Q: The target is a bacterial phosphoribosyl-ATP diphosphatase.

Target sequence: MQTLAQTVQDSAQSNNEKSYTKYLLTEGIEKITKKYGEEAFEVVIEAIKGDKKAFVSEVADELYHLFVLMHALGVDFSEIEAELARRHHKRNNFKG

Starting minibinder sequence: QSVPERIDELLPMLSPRKRREARPILDEAKSVFRAMDVPPSLAKFARIMSLLAQFIAAMARHQ

Modelled complex:
């Protein structure tokens, strides 16, 4: 996860104007969310087909676009980790 | 391959019951995806996510 977050940040700061991450950030949040929605559908499609290799590929694509979206919103991955930690403590307290 | 094309390939793989339930949902999804880039919008994204949730629910009702 940190490696993917670093890869997205490096691509966003690249001097290469043909960087796909830079292209997405320039196009804006509507384009990024469109790509995320496409990958989300493909993940579910591959899950139903039972094609494990294709499923892994689509999940990687979905995570990549999620991190691009987080970058566009100024959300650091540590904020996600903190929220997950909060939910873990709440679940343990319920013992449910 | 585009998402509409992948949907067309998936439909015949579903059981007749699942296909009947999923077809209207997936037909609408194909329509939205074909219009997605003209222009991209948060409303279209929200619609796609709603359709995805409906699709998942239809597949879960298979019992």
């Amino acid at each position: 996860m940190q490696t993917l977050a670093q890869t997205v940040q490096d691509s966003a700061q690249s001097n290469n104007e043909k960087s796909y991450t830079k292209y997405l950030l320039t196009e804006g949040i509507e384009k990024i969310t469109k790509k995320y929605g496409e990958e989300a559908f493909e993940v579910v499609i591959e899950a139903i087909k039972g094609d494990k290799k294709a499923f892994v590929s689509e999940v990687a694509d979905e995570l990549y676009h999620l991190f691009v979206l987080m970058h566009a919103l100024g959300v650091d991955f540590s904020e996600i980790e903190a929220e997950l930690a909060r939910r873990h403590h709440k679940r343990n307290n319920f013992k449910g | 391959q585009s998402v509409p094309e992948r949907i067309d390939e998936l439909l015949p793989m579903l059981s007749p019951r699942k296909r009947r339930e999923a077809r209207p949902i997936l037909d609408e999804a194909k329509s939205v995806f074909r219009a997605m880039d003209v222009p991209p919008s948060l409303a279209k994204f929200a619609r796609i996510m709603s359709l995805l949730a409906q699709f998942i629910a239809a597949m879960a009702r298979h019992q």

Every structure and effect on binding here is computed, not measured.

Do the binder substitutions p.Leu42Gln and p.Met59Trp strengthen or weaken the complex?

A: They are predicted to weaken it, so the starting design remains the baseline, the best so far. In the binder's third helix, Leu42 rests on target Thr33 and Met59 on target Ile48. The mutant cannot be placed reliably on the target. Glutamine may be too polar or tryptophan too bulky, but their effects cannot be separated.

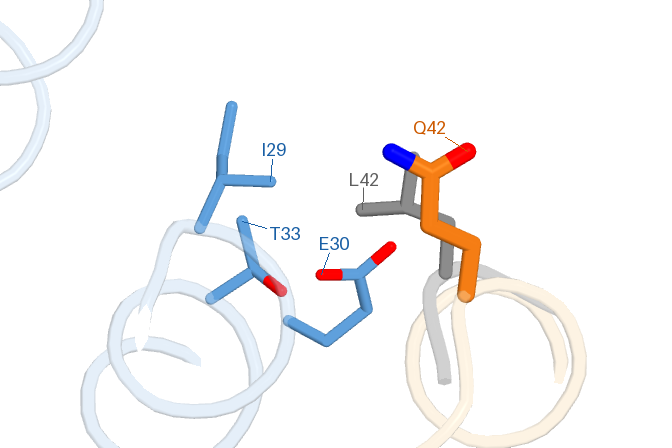
Binder p.Leu42Gln is shown with target Ile29, Glu30 and Thr33, the old side chain in gray, the new in orange and target residues in blue. Each close-up shows one of several predicted models, with close polar atoms joined by dashes; some don't hold up in repeat predictions, and the text doesn't count them.

Q: Does p.Met13Phe with p.Phe45Ala hurt binding?

A: Yes, predicted binding suffers, and the baseline stands. Binder Met13 lies against target Lys49, while binder Phe45 covers target Thr33, Tyr36 and Gly37. The mutant's position is uncertain, but alanine probably cannot fill the space a ring occupies over glycine.

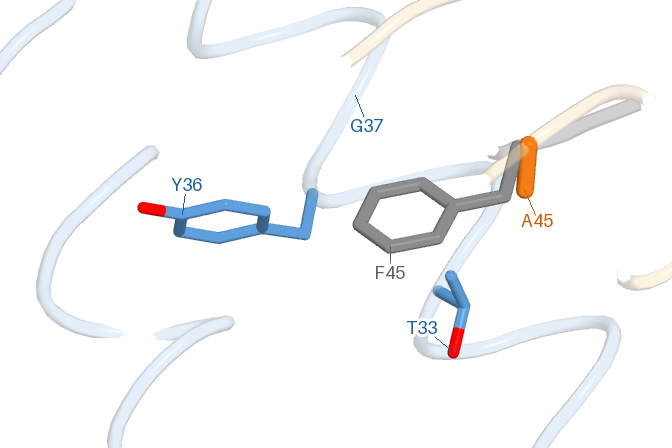
Binder p.Phe45Ala appears with target Thr33, Tyr36 and Gly37.

Q: With p.Arg6Ser and p.Ile48His, would the binder hold on more firmly?

A: No, less firmly, by prediction. Binder Arg6, in the first helix, forms salt bridges with target Glu42, Glu46 and Glu58, and binder Ile48 meets target Gly37 and Phe41. No dependable arrangement emerges for the mutant. Losing the positive charge or putting a polar ring in a hydrophobic contact could each be costly.

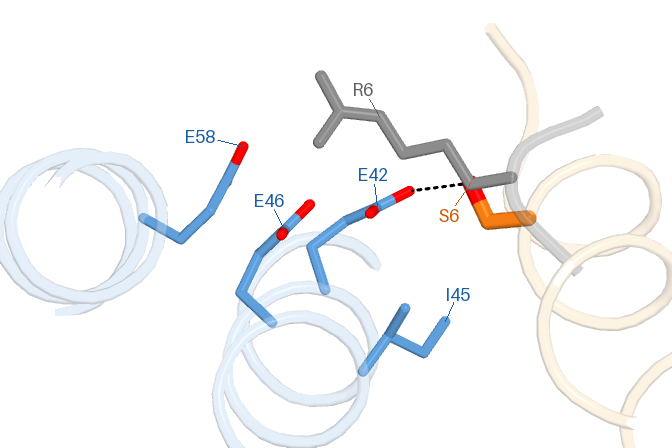
Binder p.Arg6Ser is drawn with target Glu42, Ile45, Glu46 and Glu58.

Q: Quick check on p.Ser2Thr with p.Leu52Arg: gain, loss, or wash?

A: A predicted gain, and both enter the baseline. Binder position 2 has no lasting target contact either way. In the third helix, Arg52 keeps leucine's contacts with target Ala40, Phe41 and Val44 and adds a salt bridge to target Glu62. Its long stem plausibly stands in for leucine while its tip reaches the acid. Binder Ile7 and Leu26 also settle against target Phe41, and binder Met49 against target Ala40.

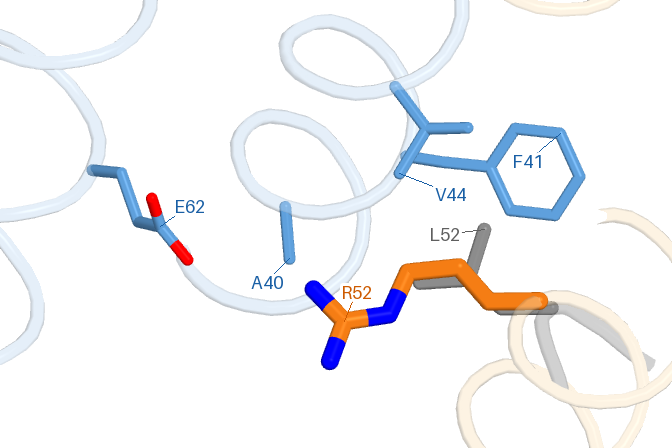
Binder p.Leu52Arg is shown with target Ala40, Phe41, Val44 and Glu62.

Q: Do p.Arg6Phe and p.Pro40Leu strengthen or weaken the complex?

A: They weaken the modelled complex greatly. Phenylalanine cannot replace binder Arg6's salt bridges to the target glutamates. Binder Pro40, in a loop against target Glu30 and Lys34, may supply rigidity that leucine lacks. Both reasons are inferences, since the mutant has no trustworthy placement.

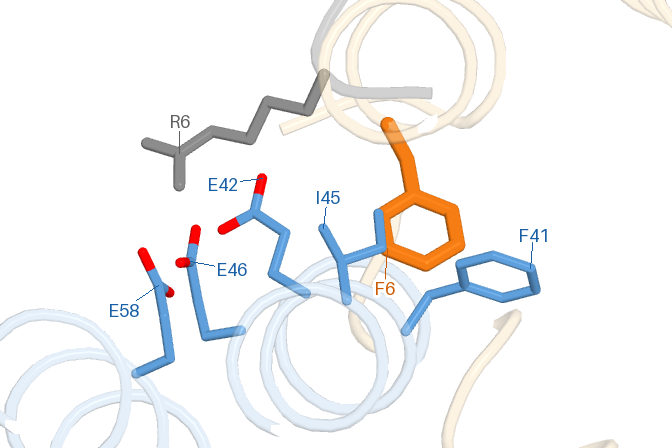
Binder p.Arg6Phe, laid onto the earlier design's pose, appears with target Phe41, Glu42, Ile45, Glu46 and Glu58.

Q: Does p.Arg6Asn with p.Arg52Val hurt binding?

A: Yes, predicted binding falls sharply. The baseline pairs binder Arg6 with target Glu42, Glu46 and Glu58, and binder Arg52 with target Glu62. The new contacts are unresolved, but both replacements are short and neutral, which probably suits this acidic surface poorly.

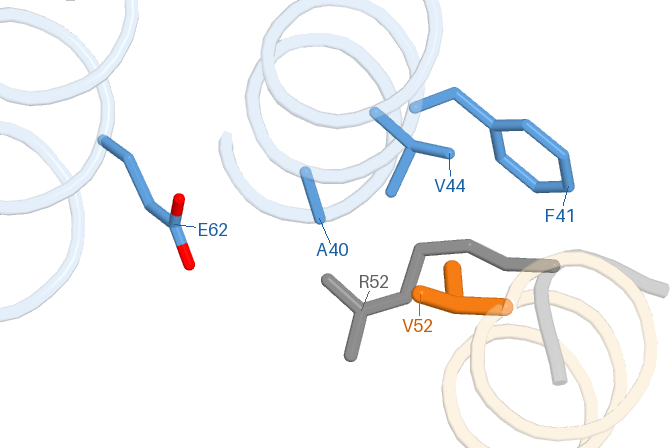
Binder p.Arg52Val is drawn with target Ala40, Phe41, Val44 and Glu62.

Q: Would p.Val3Trp and p.Leu14His give a firmer hold?

A: No, the expected hold is far weaker. Binder Val3, early in the first helix, sits against target Glu38 and Glu42, while binder Leu14, in a loop, only grazes target Ile48. Tryptophan might crowd the interface, or histidine unsettle the loop, but where the mutant sits is unclear.

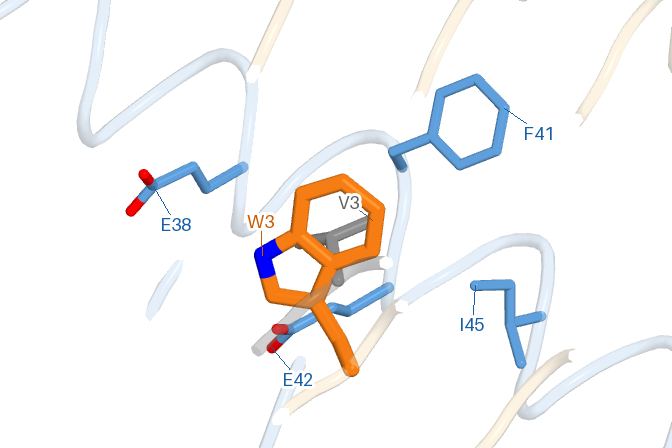
Binder p.Val3Trp, overlaid on the earlier design's pose, is shown with target Glu38, Phe41, Glu42 and Ile45.

Q: Is p.Arg6Lys with p.Phe55Leu a gain, a loss, or a wash?

A: A computed gain, making this the baseline. Binder Lys6 preserves the salt bridges to target Glu42, Glu46 and Glu58 and also leans on target Ile45. In the third helix, binder Leu55 touches target Phe41, Val44 and Ile48, as phenylalanine does, and binder Leu10 picks up target Ile48. Charge and hydrophobic character survive, perhaps with a better fit, though neither substitution can be credited alone.

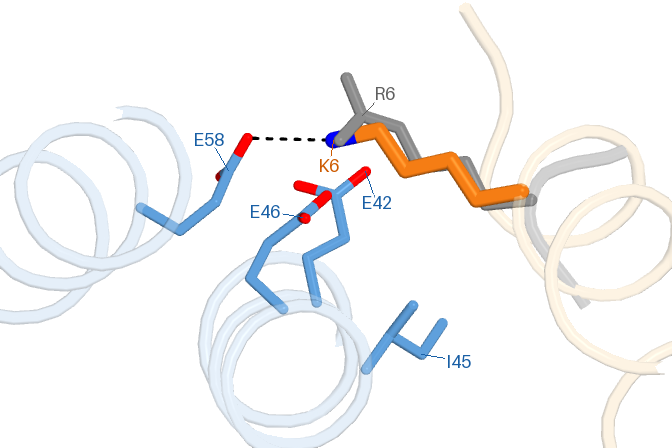
Binder p.Arg6Lys appears with target Glu42, Ile45, Glu46 and Glu58.

Q: Does p.Arg52Leu alone strengthen or weaken the complex?

A: It weakens the predicted complex greatly, so Arg52 stays. This reversion isolates the binder's arginine, which spans target Ala40, Phe41 and Val44 and pairs with Glu62. The mutant's placement is uncertain, but leucine reaches the same hydrophobic patch in the starting design, pointing to the salt bridge as the likely difference.

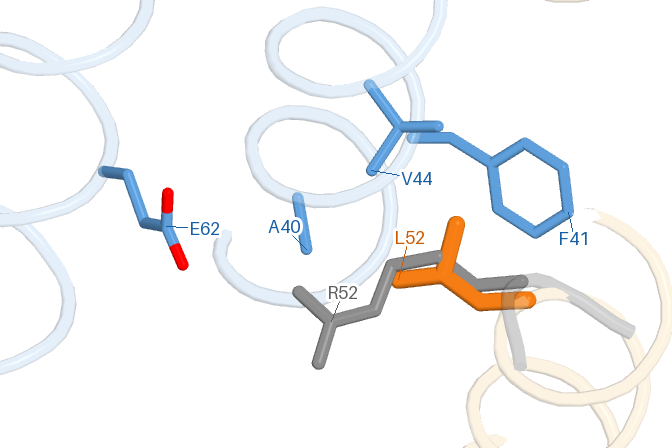
Binder p.Arg52Leu is shown with target Ala40, Phe41, Val44 and Glu62.

Q: Do p.Phe33Met and p.Met49Leu hurt binding?

A: Yes, severely, in the prediction. Binder Phe33, in the second helix, lies on target Glu38 and Phe41, and binder Met49, in the third, on target Gly37 and Ala40. The mutant yields no reliable contacts. Both replacements are still hydrophobic, so shape may matter at one or both sites.

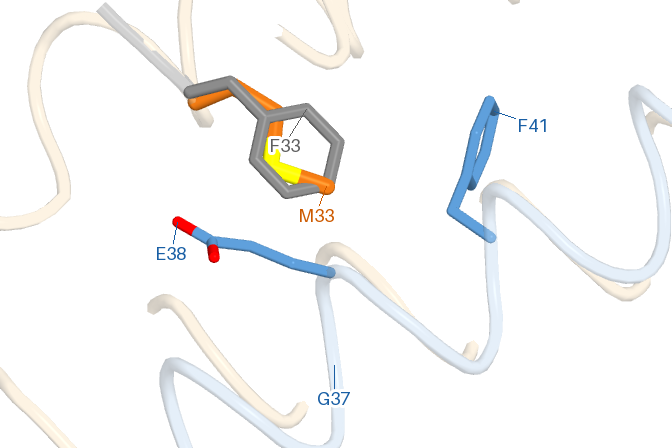
Binder p.Phe33Met is drawn with target Gly37, Glu38 and Phe41.

Q: Would the binder hold more firmly with p.Ala22Thr and p.Val38Glu?

A: Yes, it is predicted to, and both are carried forward. These second-helix positions make no stable target contact before or after. Binder Pro40 gains contact with target Lys34, but that does not clearly explain the improvement.

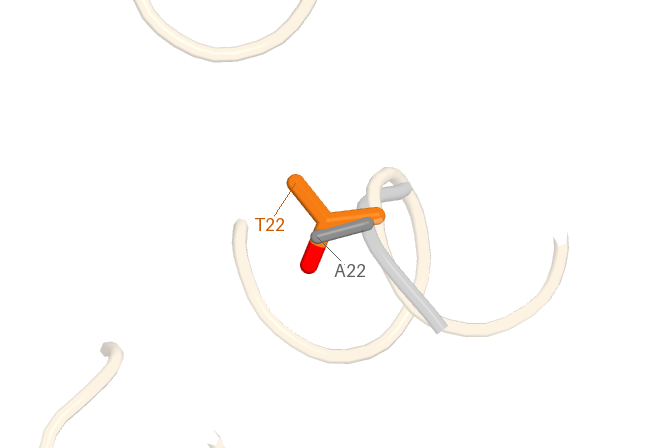
Binder p.Ala22Thr is shown with no target residue close enough to draw.

Q: And p.Pro39Arg: gain, loss, or wash?

A: A modelled gain, which joins the baseline. Neither residue at this binder loop position steadily touches the target. Nearby, binder Asp37 stops packing against target Lys34, keeps that salt bridge, and comes near the like-charged target Glu38. These changes do not account for the benefit. Altered loop geometry or long-range attraction to the acidic target might contribute.

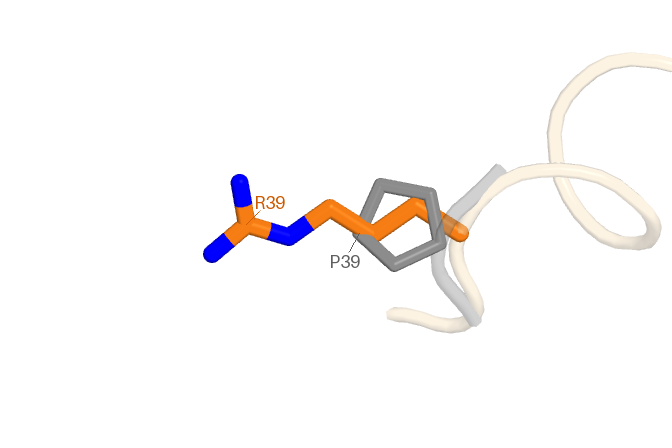
Binder p.Pro39Arg appears with no target residue near enough to include.

Q: Do p.Glu9Asp and p.Arg61Ser strengthen or weaken the complex?

A: Neither, by prediction, so the baseline is unchanged. Binder Glu9, in the first helix, just brushes target Lys49, and the shorter aspartate loses that touch. Binder position 61, in a loop, has no persistent contact either way, so little seems to be at stake.

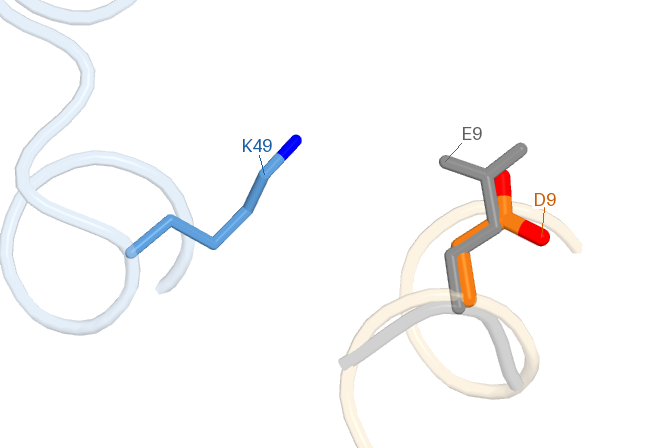
Binder p.Glu9Asp is drawn with target Lys49.

Q: Does p.Glu9Asp hurt when paired with p.Leu14Tyr?

A: Yes, computed binding drops. Binder Asp9 again loses the light touch on target Lys49. Binder Tyr14 presses on target Ile48, which leucine only skims, and binder Met49 gains target Ala40, so the added contacts do not explain the loss. Because Asp9 is tolerated in the previous mutant, tyrosine is the likelier cause.

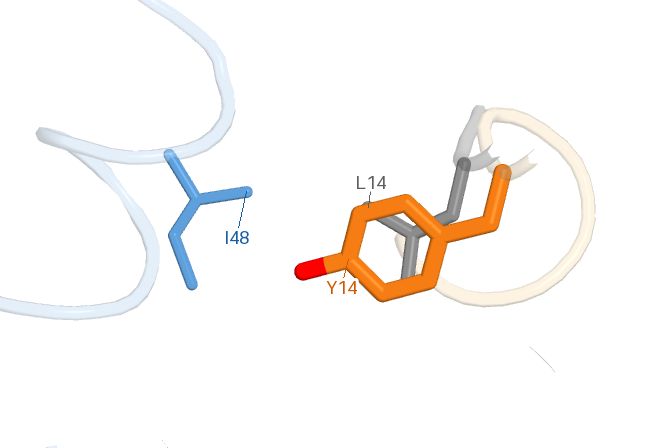
Binder p.Leu14Tyr is shown with target Ile48.

Q: Would p.Leu10Phe and p.Leu55Pro make the hold firmer?

A: No, the predicted hold is much weaker. In the first helix, binder Phe10 keeps leucine's contacts with target Ile45, Ile48 and Lys49, but binder Pro55 loses target Phe41, Val44 and Ile48. Binder Met13 also leaves target Lys49, although binder Met49 gains target Tyr36 and Ala40. Proline, which disrupts helical hydrogen bonding, is the main suspect, though it is not tested alone.

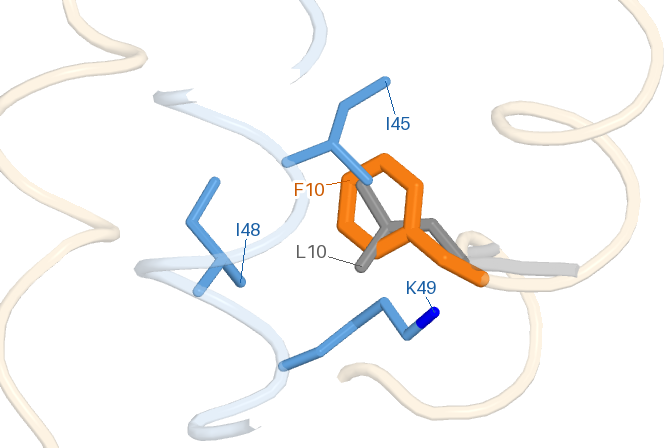
Binder p.Leu10Phe appears with target Ile45, Ile48 and Lys49.

Q: Quick check on p.Pro40Asn: gain, loss, or wash?

A: A large predicted loss. Binder Pro40 nestles against target Glu30 and Lys34, whereas asparagine scarcely reaches Glu30. Binder Ser41 gains hydrogen bonds to target Glu30 and contact with target Lys34, but binder Asp37 loses its salt bridge to that lysine, along with its closeness to target Glu38. Proline probably holds the loop in a shape worth more than the new bonds.

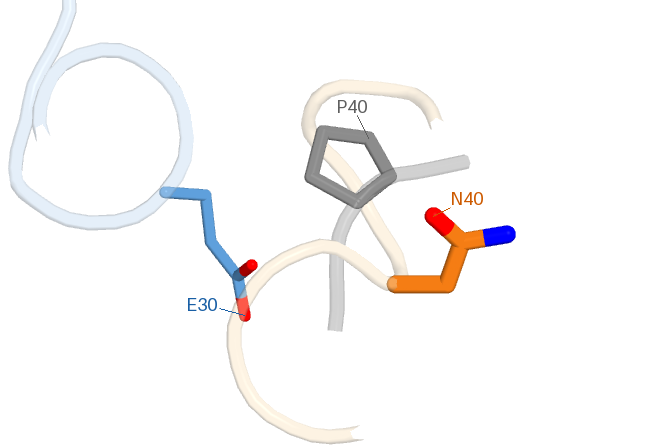
Binder p.Pro40Asn is shown with target Glu30, the old binder laid onto the new pose.

Q: Do p.Pro4Val and p.Thr22Val strengthen or weaken the complex?

A: Modelled binding is about the same, and neither is kept. Both binder positions lack steady target contacts before and after. Binder Val3 trades target Glu38 for target Phe41 and a backbone hydrogen bond to target Glu42, apparently an even exchange.

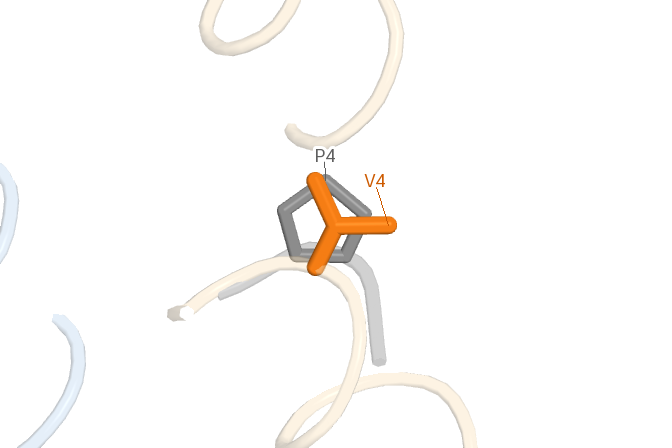
Binder p.Pro4Val is drawn with no target residue close enough to show.

Q: Do p.Leu14Glu and p.Leu51Glu hurt binding?

A: Yes, predicted binding is far worse. Binder position 14 only grazes target Ile48, and binder position 51, in the third helix, only grazes target Phe41, with either side chain. The contacts therefore offer no explanation. Charges at these hydrophobic sites might destabilize the binder or repel the acidic target.

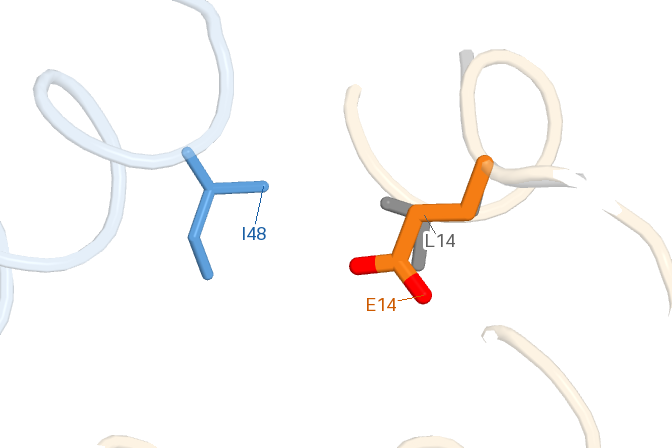
Binder p.Leu14Glu appears with target Ile48.

Q: With p.Thr22Ala and p.Arg52Leu, would the binder hold on more firmly?

A: No, less firmly, as computed. Binder position 22 still makes no steady contact. Binder Leu52 retains target Ala40, Phe41 and Val44 but loses the salt bridge to Glu62. Binder Ile7, Leu26 and Leu55 come away from target Phe41, while binder Ile48 gains it. Together with the lone reversion, this suggests arginine contributes charge pairing and perhaps supports nearby packing.

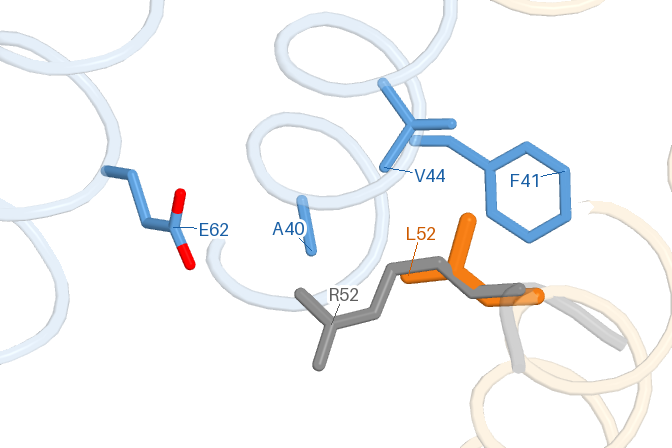
Binder p.Arg52Leu is drawn with target Ala40, Phe41, Val44 and Glu62.

Q: Which design comes out best overall?

A: The baseline carrying p.Ser2Thr, p.Arg6Lys, p.Ala22Thr, p.Val38Glu, p.Pro39Arg, p.Leu52Arg and p.Phe55Leu. Its predicted binding is far better than the starting design's, and its interface is modelled with confidence.

Final sequence: QTVPEKIDELLPMLSPRKRRETRPILDEAKSVFRAMDERPSLAKFARIMSLRAQLIAAMARHQ

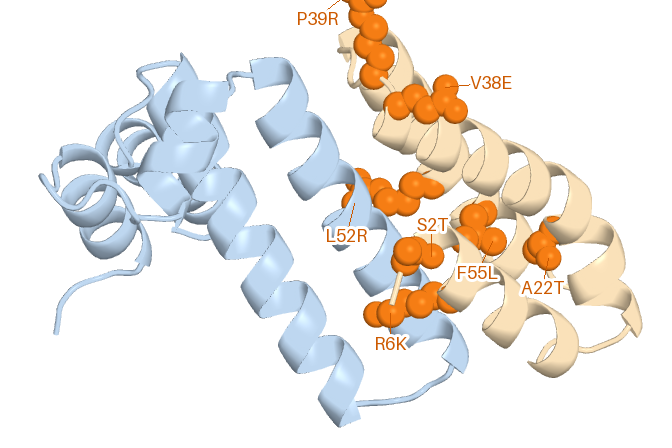
The whole final complex shows the target in pale blue and the binder in pale orange, with side chains that differ from the start as orange spheres.

Q: What does this target want from a binder?

A: The predictions favor hydrophobic packing flanked by long, positively charged side chains. Binder Arg52 has the clearest support, covering target Ala40, Phe41 and Val44 while reaching Glu62. Binder position 6 suits lysine or arginine, facing target Glu42, Glu46 and Glu58.

Binder Ile7, Leu26, Ala29, Phe33 and Leu55 surround target Phe41, binder Leu10 and Met59 meet target Ile48, and binder Phe45 lies over target Gly37. Rings at binder positions 33 and 45 look worth keeping, though that evidence comes from paired substitutions. Binder Pro40 is favored against target Glu30 and Lys34, with binder Asp37 pairing with that lysine. Positions without direct contact can help too, as binder Arg39 shows.

The predictions disfavor neutral replacements at binder positions 6 and 52 and the loss of Pro40. More tentatively, they argue against proline within the third helix, tryptophan at position 3, and polar or acidic replacements for Leu14 and Leu51. Extra contacts alone do not guarantee better predicted binding.